# Mutating a nanobody against a bacterial pyruvate dehydrogenase component

The target was the dihydrolipoyllysine-residue acetyltransferase component of a bacterial pyruvate dehydrogenase complex, possibly a single domain of it.

Target sequence: MKVEVLLPQWGMGMSEGTITSWLKKVGDRVQEDEPLAEIEAEKATQELESPAAGTLAEILVEEGQETKVRTVIAIIETD

Starting nanobody: QVKLEESGGGLVQAGRSLRLSCAASEHIFLFHKLGWFRQAPGKERESVAVINTYSDSISYADSVKGRFTISRDNAKKTLYLQMNSLKPEDTAVYYCAARGLGFKVFDSWGQGTQVTVSS

Predicted structure:
Amino acid sequence: MKVEVLLPQWGMGMSEGTITSWLKKVGDRVQEDEPLAEIEAEKATQELESPAAGTLAEILVEEGQETKVRTVIAIIETD
Amino acid sequence: QVKLEESGGGLVQAGRSLRLSCAASEHIFLFHKLGWFRQAPGKERESVAVINTYSDSISYADSVKGRFTISRDNAKKTLYLQMNSLKPEDTAVYYCAARGLGFKVFDSWGQGTQVTVSS
């Protein structure tokens, strides 16, 4: 099963975020809560963790691209 | 920022059933996890049932396994707890809670609904 990972919204005033670093590559196995990316928004950087165990099947947003919250940024193929 | 509103609590005789509902103000996929917690008088709040919204993995407290069922309706933005074979020990305030995507703890909580189970 494939699940879509959204750019999270950490605050109501957050409209966009930028992925500063992907911490995994397409094809990597990930566990639930394992860090996937660093995201900068509202003058802070936070890690986004995988919401499920599986394989990182796709990365849909490149590093450095300003991206709206709730945009699909990656696909995890779950077991 | 996220609002969660519980309903369905009340006074019920032991052995009977109740179904709790929790209406969420946001789309379900903004939550990594949704769950029900409860707090009895003089005790700490405890996890009752938690669902991972992405994998559909569910965990239950041992004391409720086989009696309680967590479920959700994504289109209605609603989380449910079906509580069967209720016992006096289940008497507590029940809270709906959400762990937002990108958060490390349950960051949104409802106000709670009282469930009282009489003998």

All structures and outcomes here were computed, not measured in a laboratory. Numbering runs sequentially along each chain rather than following an antibody scheme.

The starting nanobody rested CDR3 residues L101 and F103 on the target's L6, L48, P51 and W10. Its H32, N52 and Y54 also gathered around target P51, while its E26, K33, R99 and K104 formed salt bridges with target R70, E32, D33 and E49, respectively. Each candidate was made by mutating the parent sequence, meaning the best nanobody so far, and was compared with it.

1. L30->V + K104->Q shortened a CDR1 leucine lying against target R70 and neutralized the CDR3 lysine paired with target E49. The modelled interface deteriorated sharply, leaving no reliable pose. Losing the salt bridge may have contributed, though the mutations were not tested separately.

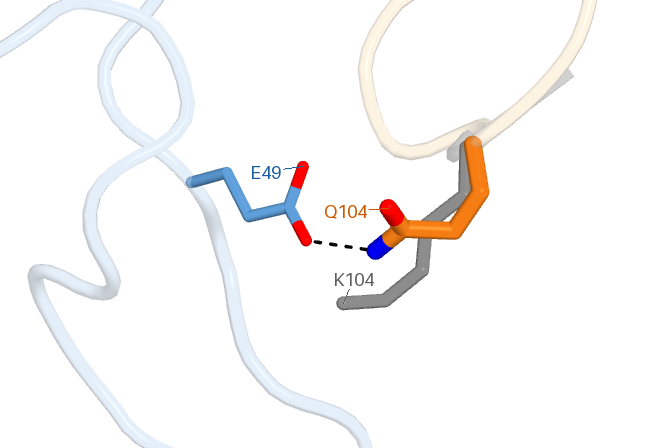
K104->Q near target E49, with the old side chain gray, the new one orange and target residues blue. Throughout, dashed lines are the polar contacts of just the one model drawn; the discussion ignores those that don't recur across predictions.

2. F29->T + L30->Y + G102->D altered two CDR1 residues, which grazed target L6 and leaned on target R70, and a CDR3 glycine whose backbone hydrogen-bonded to target W10. This was predicted to diminish binding greatly, and the nanobody's placement became uncertain. Position 102 may have had little room for a side chain.

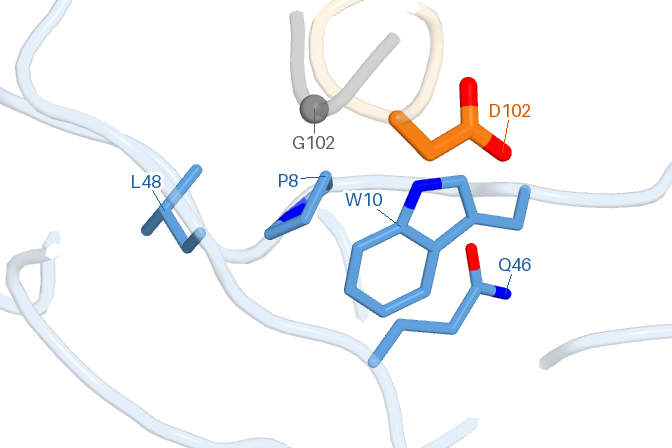
G102->D overlaid on the parent's pose, near target P8, W10, Q46 and L48.

3. E26->V + G102->P + F103->Y replaced the CDR1 acid paired with target R70 and both CDR3 residues touching target W10. The modelled interface deteriorated badly, with no dependable pose. Valine cannot form a salt bridge, and proline, rigid and lacking a backbone NH, could have distorted the loop.

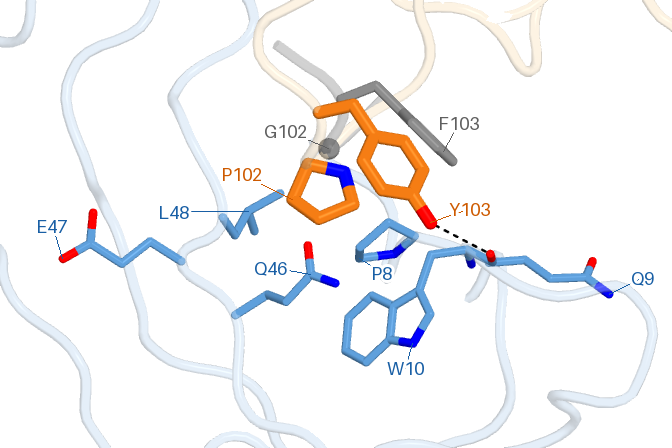
G102->P + F103->Y beside target P8, Q9, W10 and L48.

4. L30->I + N52->D + L101->F changed the neighbour of target R70, a CDR2 asparagine hydrogen-bonded to target E32 and the P51 backbone, and the leucine among target L6, L48 and P51. Predicted binding diminished steeply, and no clear arrangement emerged. Aspartate may have repelled target E32, or phenylalanine overfilled the hydrophobic patch.

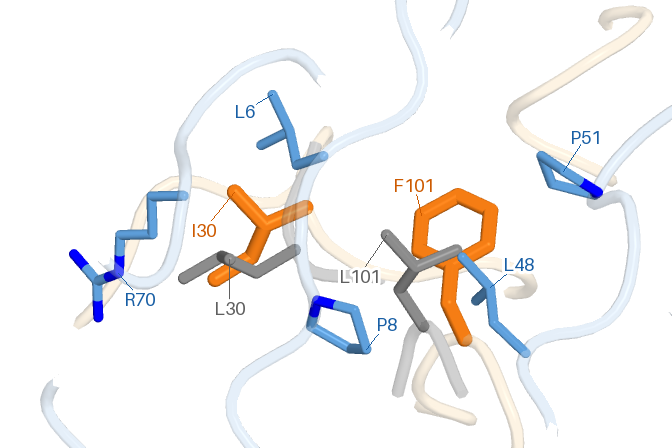
L101->F + L30->I overlaid on the parent's pose, with target L6, L48, P51 and R70.

5. Y54->E + G102->L exchanged the CDR2 ring resting on target V3 and P51, along with the glycine bonded to target W10. A large deterioration of the modelled interface followed. No pose was trustworthy, but a carboxylate seemed a poor match for those nonpolar neighbours.

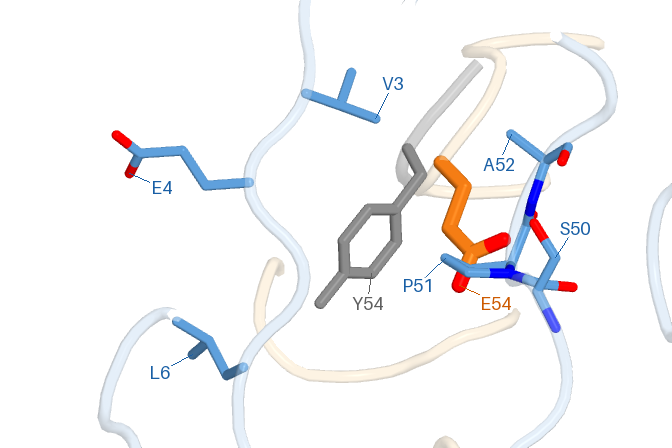
Y54->E overlaid on the parent's pose, near target V3, E4 and P51.

6. L30->F + Y54->W + R99->K enlarged the residues lying on target R70 and on target V3 and P51, and swapped the CDR3 arginine paired with target D33. Together they were predicted to diminish binding severely, with no settled pose. Each kept its broad chemical class, suggesting that size and shape mattered too.

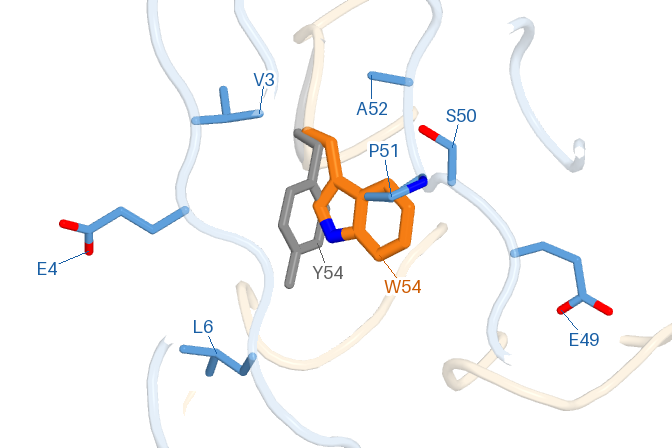
Y54->W overlaid on the parent's pose, near target V3, L6 and P51.

7. H32->N + N52->A + Y54->R replaced two hydrogen-bond partners of target E32 and the P51 backbone, plus the ring on target V3 and P51. The modelled interface deteriorated greatly, and its contacts could not be assigned. Disturbing three residues around one target proline may have removed too much support.

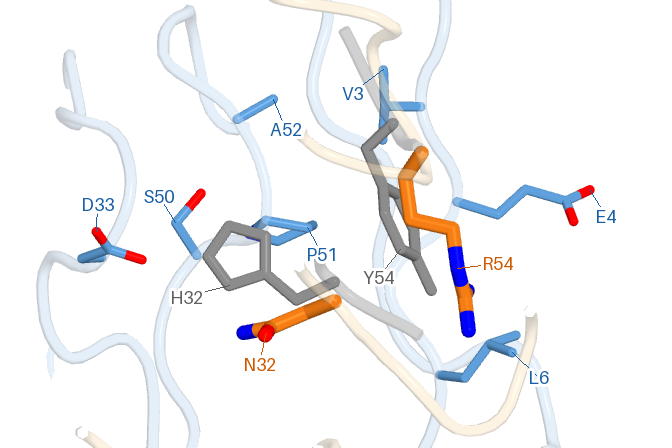
Y54->R + H32->N with target V3, D33 and P51.

8. Y54->R + L101->A + F103->H changed three residues that together covered target V3, L6, W10, L48 and P51. Binding was predicted to diminish heavily, and the nanobody found no convincing position. The smaller or more polar replacements probably buried less hydrophobic surface.

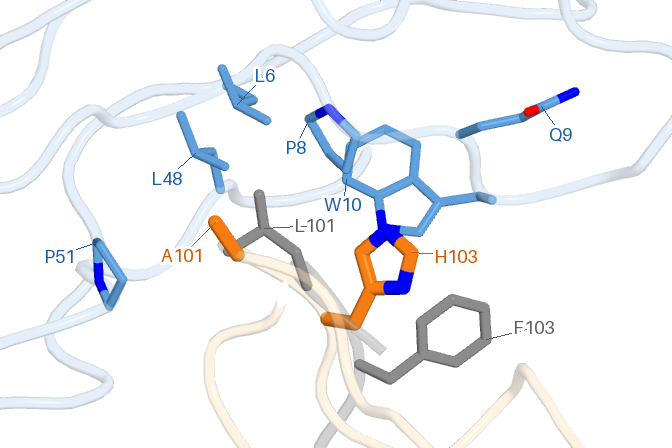
L101->A + F103->H with target L6, W10, L48 and P51.

9. Y54->N + S55->G + F103->L altered the ring on target V3 and P51, a CDR2 serine brushing target A52, and the ring on target W10. The modelled interface deteriorated sharply, leaving the pose unresolved. Giving up two broad aromatic faces was a plausible cause.

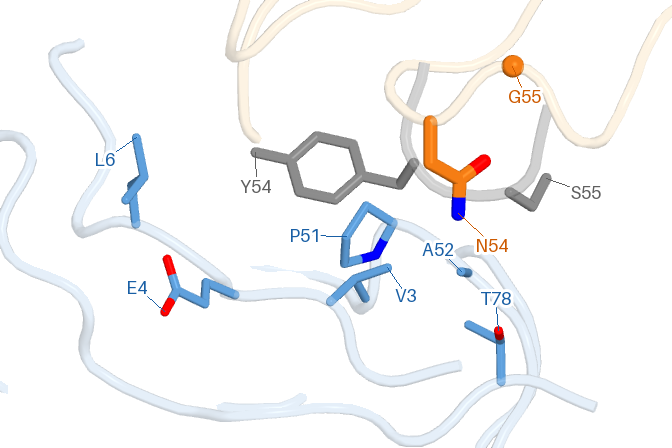
Y54->N + S55->G overlaid on the parent's pose, near target V3, P51 and A52.

10. N52->F + Y54->M + G102->M put hydrophobic side chains where the old residues had bonded to target E32 and P51, covered target V3 and P51, and bonded to target W10. Predicted binding diminished greatly, without a credible pose. Phenylalanine cannot reproduce asparagine's side-chain hydrogen bonds, which may have been part of the cost.

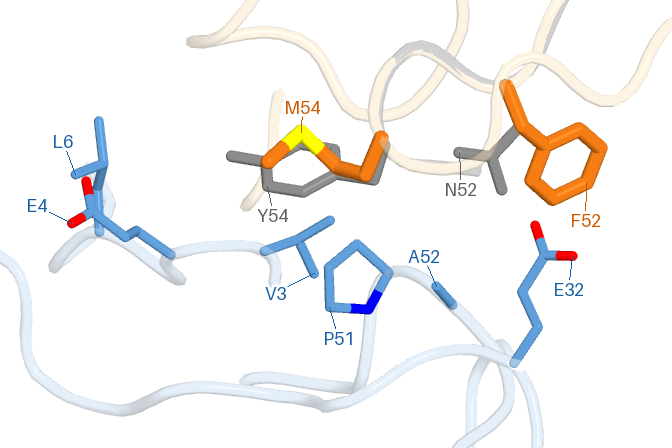
Y54->M + N52->F overlaid on the parent's pose, near target V3, E32 and P51.

11. H32->R + Y54->K + R99->H replaced the CDR1 histidine against target E32 and P51, the tyrosine on target V3 and P51, and the partner of target D33. The modelled interface deteriorated severely, and placement was uncertain. Mostly neutral histidine likely gave up the salt bridge, and positive charges elsewhere apparently did not compensate.

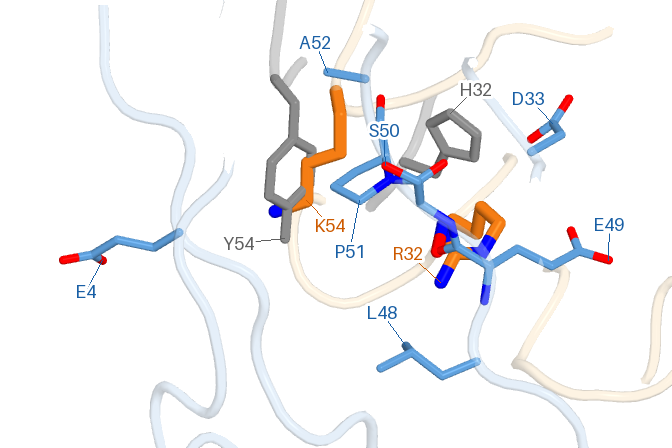
H32->R + Y54->K with target E4, D33, E49 and P51.

12. I28->L + H32->Y changed a CDR1 residue with no consistent target contact and the histidine hydrogen-bonded to target E32 and the P51 backbone. The modelled interface improved, and this became the parent sequence. Nanobody Y32 hydrogen-bonded to target D33 and lay against target E49 and P51. In CDR3, R99 gained a salt bridge to target E49, while L101 met target E49 and formed a backbone hydrogen bond to target W10. Nanobody Q1, E26 and L101 let go of target M12, R70 and L6, respectively. Since L28 still made no steady contact, tyrosine's longer reach was the likelier explanation, though it was not tested alone.

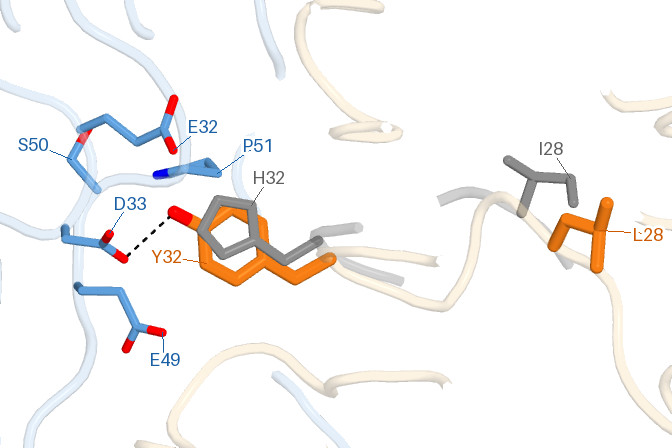
H32->Y + I28->L with target E32, D33, E49 and P51.

13. N52->I + G102->M + F103->K replaced the asparagine bonded to target E32 and P51, the glycine whose backbone now bonded to target Q46 and E49, and the ring on target W10. The combination was predicted to diminish binding drastically and gave no reliable pose. Lost hydrogen bonds, crowding and lost aromatic packing could each have contributed.

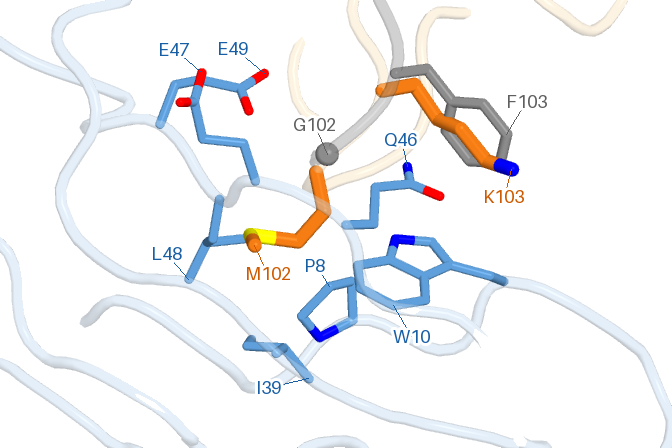
G102->M + F103->K overlaid on the parent's pose, near target W10, Q46 and E49.

14. L30->E + S55->D + D107->N changed the leucine against target R70, the serine now grazing target M1, and a CDR3 aspartate without a steady partner. These mutations were predicted to boost binding, and all were carried forward. Nanobody E30 kept the packing against target R70 and added a salt bridge, plausibly outweighing the placement of D55 near the like charge of target E32. Nanobody L101 picked up target L6 and P8, and the backbone bond to target W10 passed from L101 to G102. Nanobody Y32 and R99 lost contact with target E49.

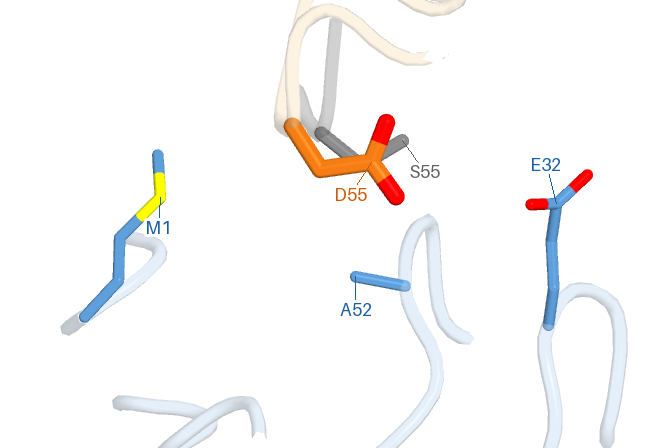
S55->D near target M1, E32 and A52.

15. Y32->F + N52->L removed the hydroxyl from the tyrosine bonded to target D33 and the amide bonded to target E32 and the P51 backbone. The modelled interface deteriorated greatly, with no dependable pose. Because sizes changed little, the missing hydrogen bonds were the likely cause.

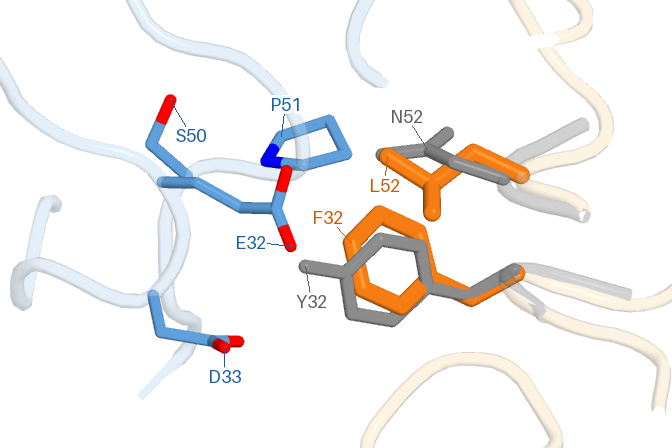
Y32->F + N52->L overlaid on the parent's pose, near target E32, D33 and P51.

16. F29->V + V105->S shrank one residue in CDR1 and one in CDR3, neither in steady contact with the target. Predicted binding diminished sharply. The replacements made no lasting contacts either, but nanobody L101 lost target L6 and P8, and G102 lost its bond to target W10. Direct contacts did not explain this; the original residues may have supported the loops from within.

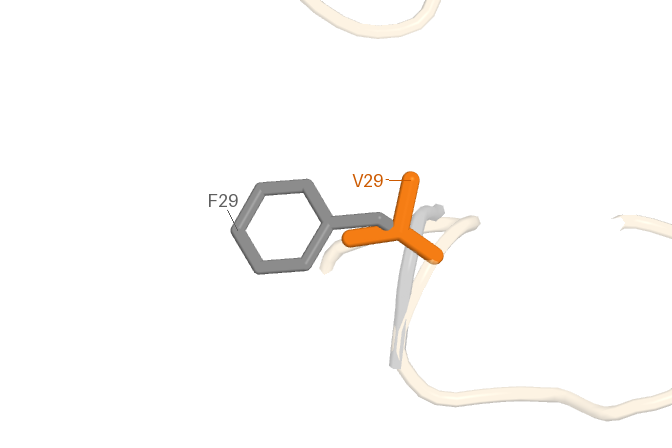
F29->V, with no target residue close enough to draw.

The best design was candidate 14, carrying I28->L + L30->E + H32->Y + S55->D + D107->N. Its modelled interface was greatly improved over the start, although the prediction was only moderately confident.

Final nanobody: QVKLEESGGGLVQAGRSLRLSCAASEHLFEFYKLGWFRQAPGKERESVAVINTYDDSISYADSVKGRFTISRDNAKKTLYLQMNSLKPEDTAVYYCAARGLGFKVFNSWGQGTQVTVSS

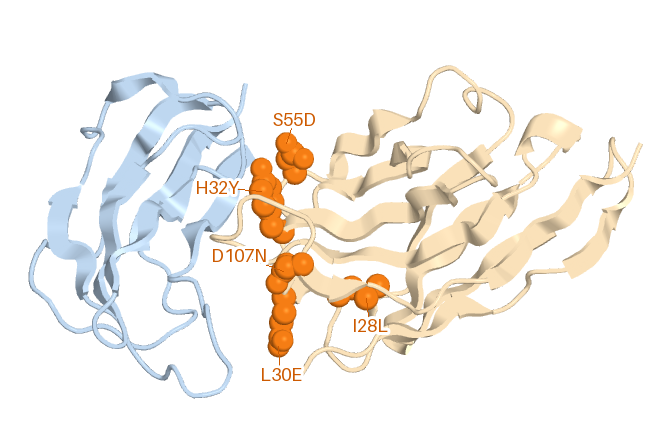
The final complex, with the target pale blue, the nanobody pale orange and side chains differing from the start as orange spheres.

The predictions favored a hydrophobic centre: nanobody L101 on target L6, P8, L48 and P51, the F103 ring on target W10, and the Y54 ring on target V3 and P51, with G102 offering its backbone to target W10. Beside it they favored hydrogen-bonding side chains, with nanobody Y32 reaching target D33 and N52 reaching target E32 and the P51 backbone. Complementary charges completed the site, pairing nanobody E30, K33, R99 and K104 with target R70, E32, D33 and E49.

They disfavored candidates that replaced nanobody G102, reshaped the hydrophobic centre, stripped polar groups from positions 32 and 52, changed the basic CDR3 residues, or shrank F29 and V105. Since every candidate combined mutations, these preferences describe combinations more securely than any single residue.